# Mutating a nanobody against POP5

The target is ribonuclease P/MRP protein subunit POP5, from Mytilus.

Target sequence: MVRFKNRYLVCEVVTESRKPEFTQMDFLHCLKDAVSKYHGDYGTGSIMTSLFVKYFNQETGIIIVRVKRGCHLMIQSTLTFMTKVKDCEVMLHTIHIGGTLKSCQKFLIRYHQKQLAISLKQCKTKEEKTVVGKAVKRSDAIVKASNLKKLELNILSDVTWHEYEIQRY

Starting nanobody, numbered sequentially like the target: QVQLQESGGGLVQPGGSLRLSCAASGDISSIYLLGWYRQSPGKQRELVATIDSSGYTWHVYSVKGRFTISRENAKNAWYLQMNSLKPEDTGVYYCHAQHYDYDESWGQGTQVTVSS

Folding the sequences together gives this model.
């Protein structure tokens, strides 16, 4: 198996509000500041040129962070310690670590499909199941999953041909 | 490919100031990260300061408050203003551009010497 130079951390943002009220650049800057706070100049210097936020979907709360292999555990621990991005209180969970954006995309498609399936299973009463079956067709749940899949498919639009080829070799 | 050329180095007394300039052969507005490194004889090149496309800056602790990185996209250039220089700041200073997709560009270096 080809060893990849980078690691991609798929992170889920949990906020008190319905969705994050910060930008991708706000998050990147707060993450850099947090690395400086918890890991000092040595930590910051080691990641400064390799740390990217490759994807941020405010609707799903999904962030993908790229960093040099070997530095990704430091980033994962830093994400755990962060409690705020700008004025937004957050909790950050790394839900997947991959060697490519394609691996992250495949994971996210399955993850969101699983979350939808769990939500449907949690209809506990006959009336809840009947209401879901009548008012919201299974095709409507499939449409929502398709919309999430379409949103996650845009991850690869942020990767150049050069980066994609280097990742494989 | 962007080519980089430093200028502004030289000999200065302790407490003095210098302003380094990096001129790029092409548009820098879309480059992910711009920076300055330095290297003393027999030592590894170390990161001194960075500035990204949004204007966010970072400086290594040893130069914080004394050095300021800045950029001027219209001139395809970025700068390192170095104040309150110390003998420890002596070295060859390199400008650096981190492109997306693992490409990077380096200048040839400019000598900074701080001595009485």
């Amino acid at each position: 198996m080809v060893r990849f130079k980078n690691r991609y951390l798929v992170c889920e943002v949990v906020t008190e509000s319905r969705k994050p009220e910060f930008t991708q650049m706000d998050f990147l800057h707060c993450l850099k500041d947090a690395v400086s706070k918890y890991h000092g100049d040595y930590g910051t210097g080691s990641i400064m040129t390799s740390l990217f936020v490759k994807y941020f979907n405010q609707e799903t709360g999904i962030i993908i962070v790229r960093v040099k292999r070997g530095c990704h555990l430091m980033i994962q621990s830093t994400l755990t310690f962060m409690t705020k991005v700008k004025d937004c209180e957050v909790m950050l969970h790394t839900i997947h670590i991959g060697g490519t954006l394609k691996s992250c995309q495949k994971f996210l498609i399955r993850y969101h499909q699983k979350q939808l399936a769990i939500s449907l299973k949690q209809c506990k009463t006959k009336e809840e199941k009947t209401v879901v079956g009548k008012a919201v067709k299974r095709s409507d749940a499939i449409v929502k999953a398709s919309n999430l899949k379409k949103l996650e498919l845009n991850i690869l639009s942020d990767v150049t041909w050069h980066e994609y080829e280097i990742q494989r070799y | 490919q962007v080519q980089l050329q430093e200028s502004g180095g030289g000999l200065v007394q302790p407490g003095g100031s210098l302003r380094l300039s990096c001129a790029a052969s092409g548009d820098i507005s879309s480059i992910y990260l711009l920076g300055w490194y330095r290297q003393s004889p027999g030592k590894q090149r170390e990161l001194v300061a960075t500035i990204d496309s949004s204007g966010y800056t970072w400086h290594v602790y040893s130069v914080k408050g004394r050095f300021t990185i800045s950029r001027e996209n219209a001139k395809n250039a970025w700068y390192l203003q170095m104040n309150s220089l110390k003998p420890e700041d002596t070295g060859v200073y390199y400008c650096h551009a981190q492109h997306y997709d693992y490409d990077e560009s380096w200048g040839q270096g400019t000598q900074v010497t701080v001595s009485s």

Every structure and binding outcome here is a computed prediction, and nothing has been measured.

## Design 1: Ser29Asp/Leu33Ser/Trp58Phe

Q: The starting nanobody is our baseline. In CDR1, Ser29 has no steady contact and Leu33 rests on POP5's Met48 and Thr49; in CDR2, Trp58 covers target Thr44 and Met48. What's the predicted effect of these mutations on binding?

A: Strongly negative. Asp29 finds no partner, Ser33 only grazes Thr49, and Phe58 keeps just Met48. The pose shifts, breaking binder Asp52's hydrogen bond to target His29. Shrinking two hydrophobic side chains together may leave Met48 poorly covered.

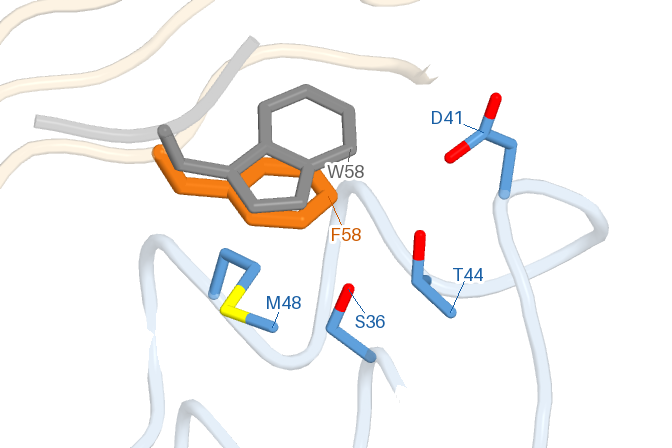
Trp58Phe near POP5's Thr44 and Met48, with the old side chain gray, the new one orange and target residues blue. In every panel, a dashed line is a polar contact in that particular model; a bond that most other predictions lack is treated as absent in the text.

## Design 2: Leu33Asn/Trp58Tyr

Q: Leu33 and Trp58 both pack against target Met48. Is this variant predicted to gain or lose affinity?

A: Predicted to lose a great deal. In a shifted pose, Asn33 hydrogen-bonds to Met48's backbone, while Tyr58 bonds to target Asp41 and touches Ser36, Thr44 and Met48. Binder Thr50 leaves Met48, but these otherwise reasonable contacts don't explain so large a drop.

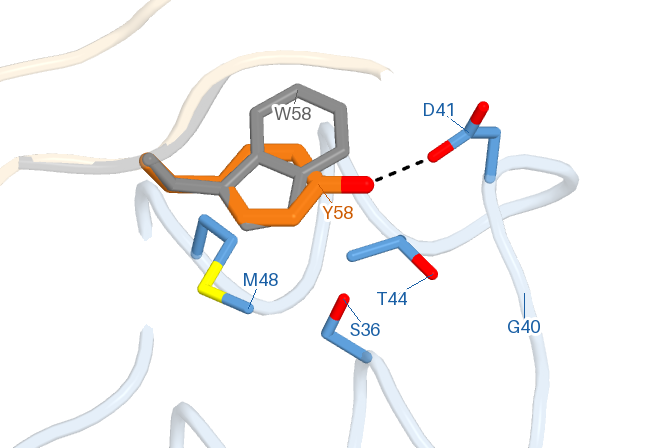
Trp58Tyr overlaid in the new pose, with target Ser36, Asp41, Thr44 and Met48.

## Design 3: Tyr32Met/Thr50His/Tyr102Ile

Q: Tyr32 bonds to POP5's Leu51 backbone and leans on Phe52. Thr50 touches target Met48, and CDR3's Tyr102 bonds to target Asn6, Tyr8 and Arg66. Is the variant expected to be affinity-enhancing, affinity-reducing or neutral?

A: Predicted to be sharply affinity-reducing. No reliable pose emerges. Lost tyrosine hydrogen bonds or crowding by histidine could be responsible.

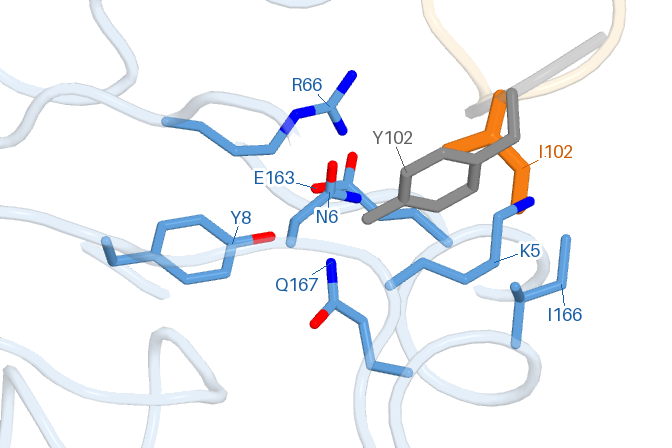
Tyr102Ile placed on the baseline pose, near target Asn6, Tyr8 and Arg66.

## Design 4: Ser54His/Tyr100Arg

Q: CDR2's Ser54 brushes target Met25 and His29, and CDR3's Tyr100 sits against target Phe52. What's the expected effect on binding?

A: Neutral, so the baseline stays. The nanobody shifts: His54 meets POP5's Met25, Val159 and Tyr164, while Arg100 touches Thr160 and forms a salt bridge with Glu163. These contacts near the target's C-terminus may simply offset the lost aromatic packing.

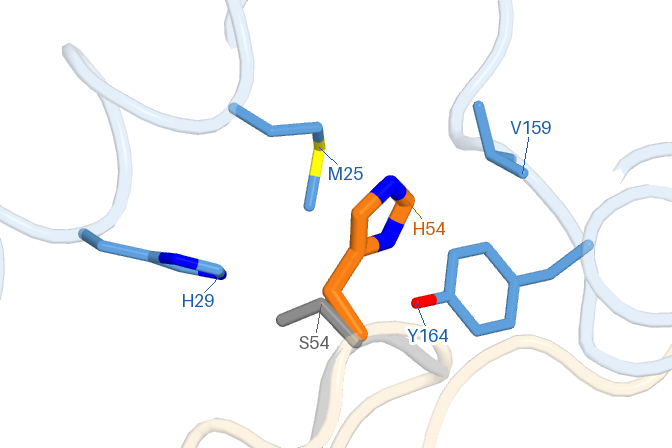
Ser54His overlaid in the new pose, with target Met25, His29, Val159 and Tyr164.

## Design 5: Tyr56Arg/Gln98Met

Q: CDR2's Tyr56 lies on target His29 and Asp33, hydrogen-bonding to the latter. CDR3's Gln98 touches target Thr49. Should the computed affinity rise or fall?

A: It is predicted to fall steeply, with no dependable pose. Arginine could in principle pair with Asp33, but it lacks tyrosine's ring and might be repelled by POP5's nearby Lys32. Met98 could also contribute.

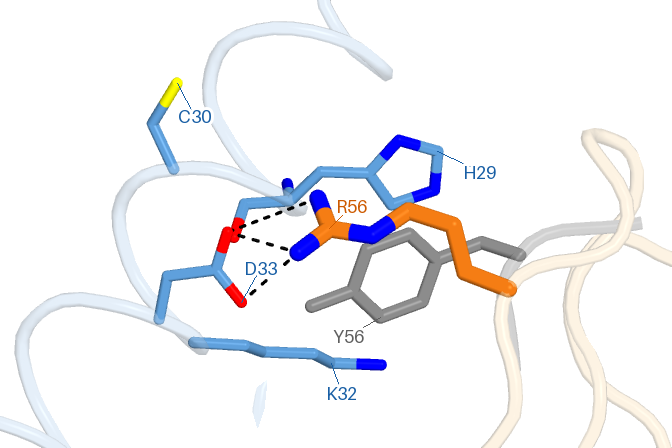
Tyr56Arg beside target His29, Lys32 and Asp33.

## Design 6: Ser54Leu/His99Asp/Tyr102Glu

Q: Ser54 skims target Met25 and His29, His99 skims target Phe52, and Tyr102 bonds to target Asn6, Tyr8 and Arg66. How would you classify this variant's predicted affinity?

A: Neutral, and the baseline stands. Leu54 packs on Met25 and His29, Asp99 has no lasting contact, and Glu102 keeps the Asn6 bond while pairing with Arg66's charge. Binder Leu33, Leu47 and Thr50 lose their packing on target Met48, perhaps cancelling those gains.

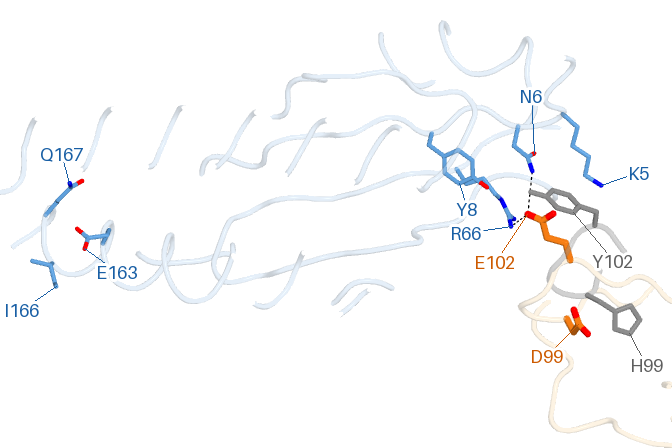
Tyr102Glu and His99Asp, with target Asn6, Tyr8 and Arg66.

## Design 7: Ser54Gly/Tyr102Val

Q: Here Ser54, at the edge of target Met25 and His29, loses its side chain, and Tyr102 gives up the hydroxyl it offers to target Asn6, Tyr8 and Arg66. What's the predicted effect on binding?

A: Positive, making this the new baseline. Gly54 and Val102 have only glancing contacts. However, binder Asp52 gains a salt bridge to target Lys32, and framework Leu47 moves from target Met48 to Gly45 and Thr49. Smaller residues may let the loops settle better, and Tyr102's bonds appear dispensable.

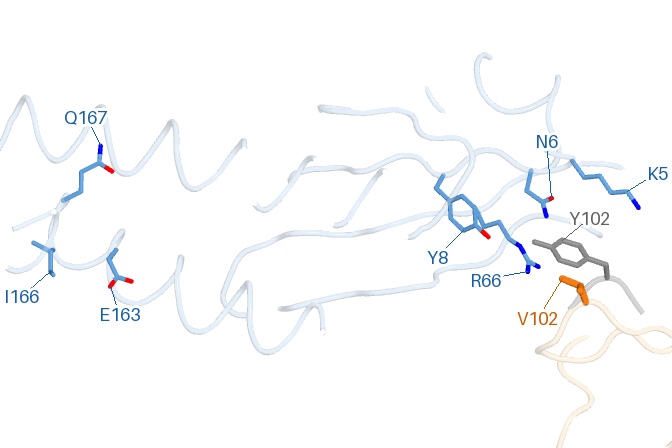
Tyr102Val near target Asn6, Tyr8 and Arg66.

## Design 8: Tyr32Glu/Thr50Val/Tyr56Phe

Q: Tyr32 now touches target Phe52 and bonds to Arg66. Thr50 grazes target Met48 and Thr49. Tyr56 lies along target His29, Lys32 and Asp33, bonding to Asp33's side chain and backbone. Is a gain or loss of affinity expected?

A: A large loss is predicted. Glu32 keeps Phe52 but not Arg66, and Val50 packs on Met48. Phe56 touches His29, Lys32 and Met48 but has no hydroxyl for Asp33. Extra hydrophobic contact apparently cannot replace the tyrosines' hydrogen bonds.

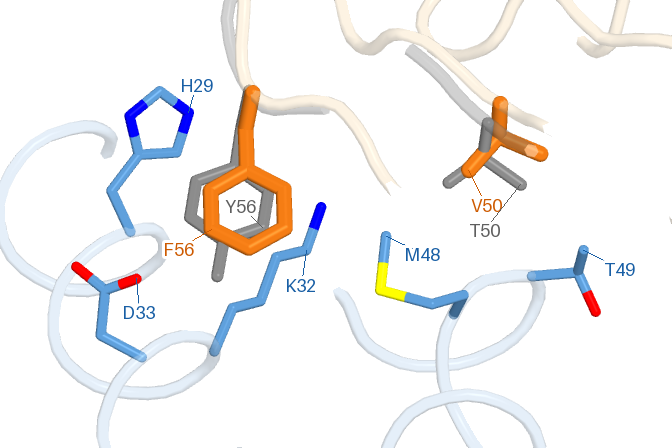
Tyr56Phe and Thr50Val, with target His29, Lys32, Asp33 and Met48.

## Design 9: Ser53Lys/Tyr56Ser/Trp58Val

Q: Within CDR2, Ser53 brushes target Met25, Tyr56 holds target Asp33, and Trp58 covers target Gly45 and Met48. Is this variant expected to enhance affinity, reduce it or leave it alone?

A: It is predicted to reduce it severely, and the model finds no convincing pose. Removing both rings probably strips away much of CDR2's binding surface. Serine retains a hydroxyl but lacks tyrosine's reach.

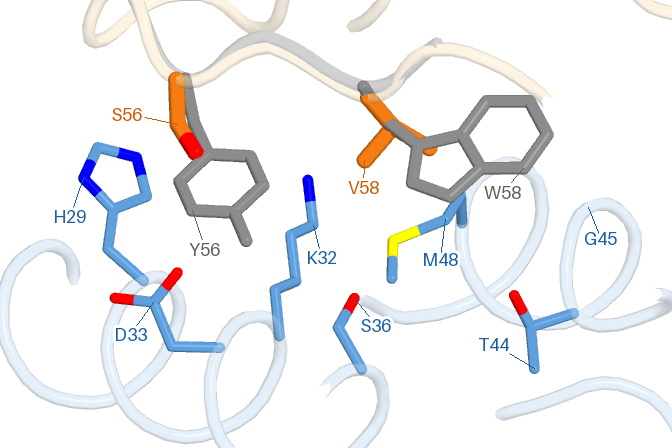
Tyr56Ser and Trp58Val placed on the baseline pose, near target His29, Asp33, Gly45 and Met48.

## Design 10: Asp52Thr/Tyr56Phe

Q: Asp52 hydrogen-bonds to target His29 and pairs with Lys32, next to Tyr56's bonds with target Asp33. What's the predicted effect on binding?

A: Strongly negative, with no trustworthy pose. Threonine removes the charge and phenylalanine the hydroxyl, which likely undoes the polar grip on this POP5 helix.

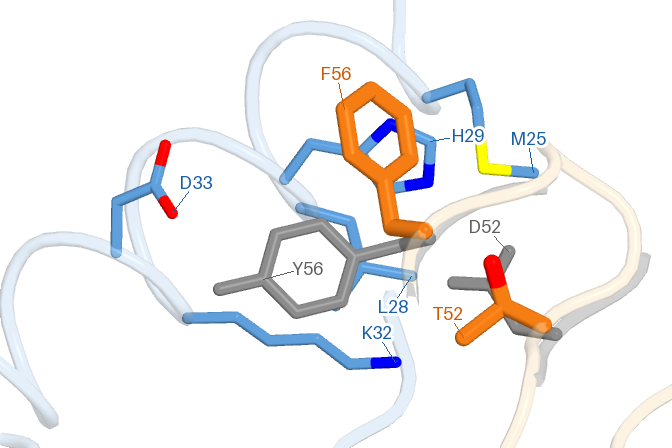
Tyr56Phe and Asp52Thr placed on the baseline pose, beside target His29, Lys32 and Asp33.

## Design 11: Thr50Ser/Ser53Ile

Q: Thr50 makes light contact with target Met48 and Thr49, as Ser53 does with target Met25. Is the variant expected to gain or lose affinity?

A: Predicted to lose affinity. Ser50 only skims Met48, while Ile53 packs against Met25. The pose shifts, and binder Tyr56 and Gln98 lose bonds to the backbones of target Asp33 and Thr49, respectively. The new packing may cost more in fit than it returns.

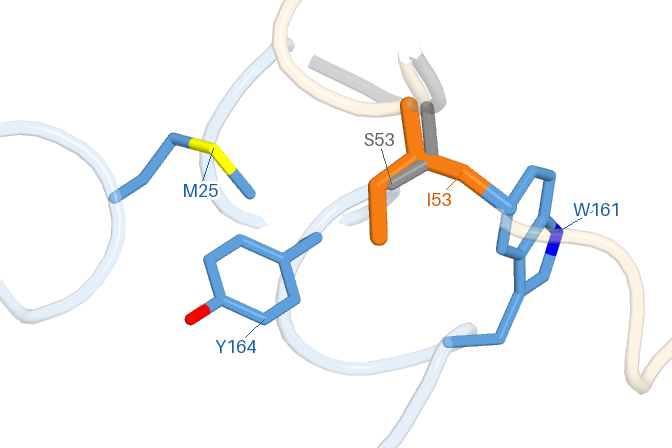
Ser53Ile overlaid in the new pose, with target Met25, Trp161 and Tyr164.

## Design 12: Ser53Gly/Trp58Tyr/Gln98Glu

Q: Ser53 grazes target Met25, Trp58 rests on target Gly45 and Met48, and Gln98 bonds to target Thr49's backbone. Is the variant modelled as affinity-enhancing, affinity-reducing or neutral?

A: Strongly affinity-reducing in the prediction. The pose moves, Gly53 loses contact, and Tyr58 keeps the same partners without adding a hydrogen bond. Glu98 merely brushes Thr49 and target Arg66, so its charge may sit at the interface without a good partner.

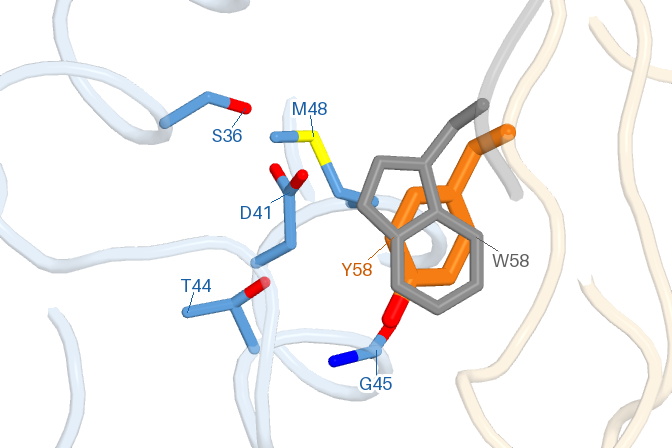
Trp58Tyr near target Asp41, Gly45 and Met48.

## Design 13: Leu33Asn/Gln98Ala/Asp103Ala

Q: Leu33 packs on target Thr49, Gln98 bonds to that residue's backbone, and CDR3's Asp103 has no steady partner. What's the expected effect on binding?

A: Positive, and this becomes the baseline. Asn33 and Ala98 touch POP5 only lightly, while Ala103 packs on its Met1 and Arg3. In the shifted pose, binder Tyr32 bonds to the backbone of target Thr49 and Ser50, and framework Tyr37 reaches Thr49, although binder Lys64 loses its salt bridge to target Asp41. Trimming side chains plausibly permits a closer fit.

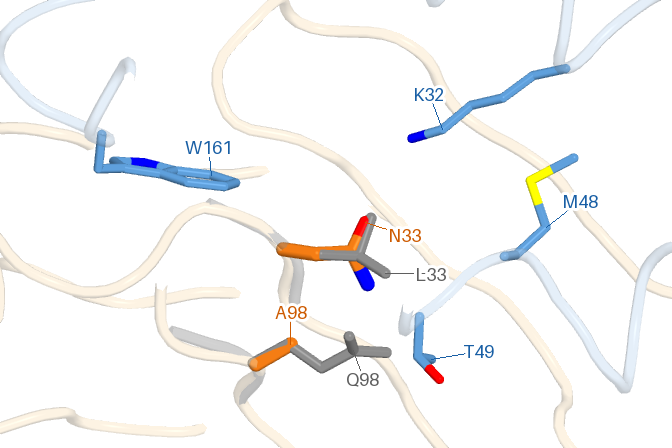
Leu33Asn and Gln98Ala overlaid in the new pose, with target Lys32, Met48 and Thr49.

## Design 14: Gly54Ser/Ala103Asp

Q: Gly54 skims POP5's Met25, His29, Tyr164 and Arg168, and Ala103 sits on its Met1 and Arg3. Is restoring both starting residues expected to raise or lower the predicted affinity?

A: It is predicted to lower it greatly. Ser54 packs on Met25 and bonds to His29, but Asp103 makes no stable contact, and binder Asp101 loses its backbone bond to Arg3. Binder Tyr32 also loses its bond to target Ser50. At least one of the two small residues evidently matters.

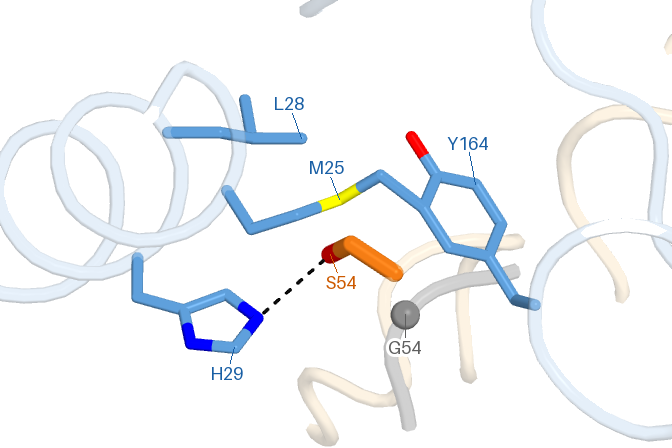
Gly54Ser beside target Met25, His29 and Tyr164.

## Design 15: Asp52Tyr/Trp58Tyr

Q: Asp52 engages target His29 and Lys32, while Trp58 now spans target Asp41, Thr44 and Met48. How would you classify the variant?

A: Predicted to be heavily affinity-reducing, with no credible pose. A bulky, uncharged residue at 52 cannot keep the salt bridge, making it the likelier culprit, though it isn't tested alone.

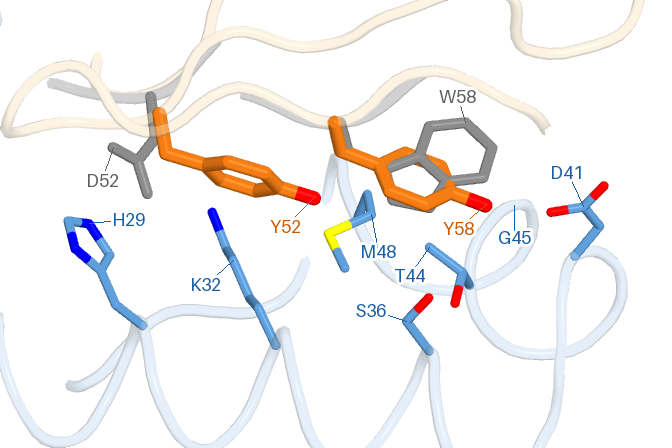
Asp52Tyr and Trp58Tyr placed on the baseline pose, near target His29, Lys32, Asp41 and Met48.

## Design 16: Tyr32Met/Gly54Trp/Glu104Ala

Q: Tyr32 bonds to target Thr49, Ser50 and Arg66 and touches Phe52. Gly54 lies near target Met25. CDR3's Glu104 pairs backbones with target Val2 and packs on Phe4. What's the predicted effect on binding?

A: Strongly negative. The pose shifts, Met32 retains only Phe52, Trp54 packs on Met25, and Ala104 loses contact. Weakening both CDR1's hydrogen bonds and CDR3's hold on the target's N-terminus probably outweighs the added packing.

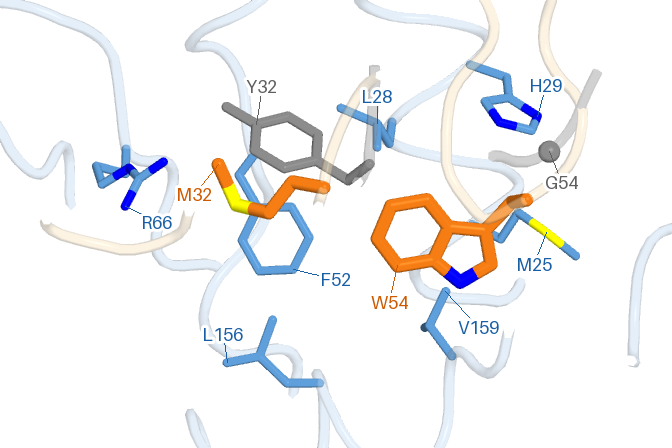
Tyr32Met and Gly54Trp, with target Met25, His29, Phe52 and Arg66.

## Design 17: Thr57Ile/Trp58Tyr/Tyr100Lys

Q: CDR2's Thr57 has no steady contact, and Trp58 covers target Asp41, Thr44 and Met48. Tyr100 touches target Asp158 and bonds through its backbone to target Arg66. Is the predicted affinity likely to rise or fall?

A: It is predicted to rise, giving a new baseline. Ile57 stays out of contact, Tyr58 hydrogen-bonds to target Ser36 and Asp41, and Lys100 keeps the Arg66 bond while packing on target Phe52. The pose shifts, and binder Tyr37 bonds to target Gly45's backbone. Tyr58's hydroxyl seems well placed here, but the same mutation appears in three predicted losses, so its value probably depends on its companions.

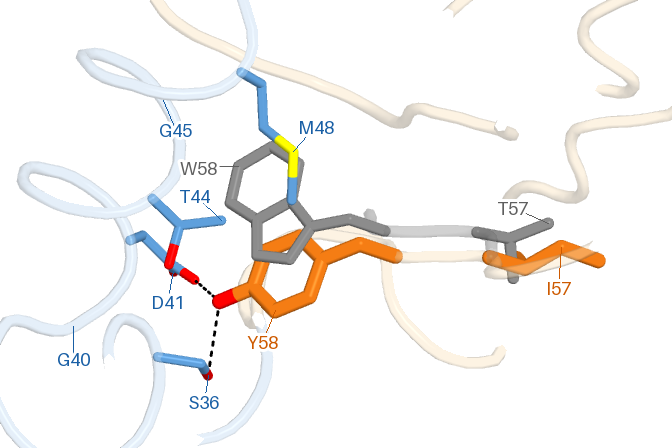
Trp58Tyr and Thr57Ile, with target Ser36, Asp41 and Thr44.

## What POP5 wants from a binder

Design 17 is the best overall, with a confidently modelled interface and far better predicted binding than the start. It carries Leu33Asn/Ser54Gly/Thr57Ile/Trp58Tyr/Gln98Ala/Tyr100Lys/Tyr102Val/Asp103Ala.

Final sequence: QVQLQESGGGLVQPGGSLRLSCAASGDISSIYNLGWYRQSPGKQRELVATIDSGGYIYHVYSVKGRFTISRENAKNAWYLQMNSLKPEDTGVYYCHAAHKDVAESWGQGTQVTVSS

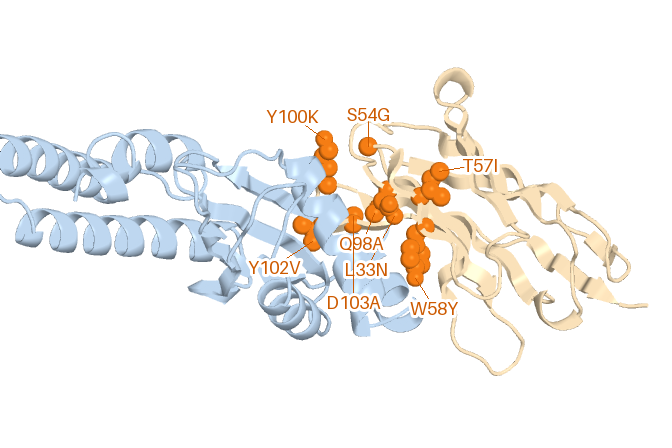
The final complex, with POP5 pale blue, the nanobody pale orange and side chains that differ from the start as orange spheres.

Every design changes several residues, so these preferences are inferences. In CDR2, the predictions favor an acidic Asp52 facing target His29 and Lys32, and Tyr56, with both ring and hydroxyl, against target Asp33. Position 58 suits an aromatic residue, tyrosine when it can bond to target Ser36 and Asp41 in a compatible background. In CDR1, they favor Tyr32 for the target's Ser50 to Phe52 stretch and Arg66. Binder Asn33, Tyr37, Leu47 and Thr50 line the target's Thr44 to Thr49 surface.

In CDR3, the predictions favor small, uncharged side chains at 98, 102 and 103, with the backbone from 99 to 104 bonding to POP5's N-terminus and Arg66. Lys100 packs on target Phe52, and Glu104 pairs with target Lys68. Back in CDR2, glycine is the favored choice at 54.

The predictions argue against replacing binder Tyr32, Asp52 or Tyr56, since every design that does so fares far worse. They also give no reason to add bulk at 53 or 54, where extra packing on target Met25 never comes with a predicted gain.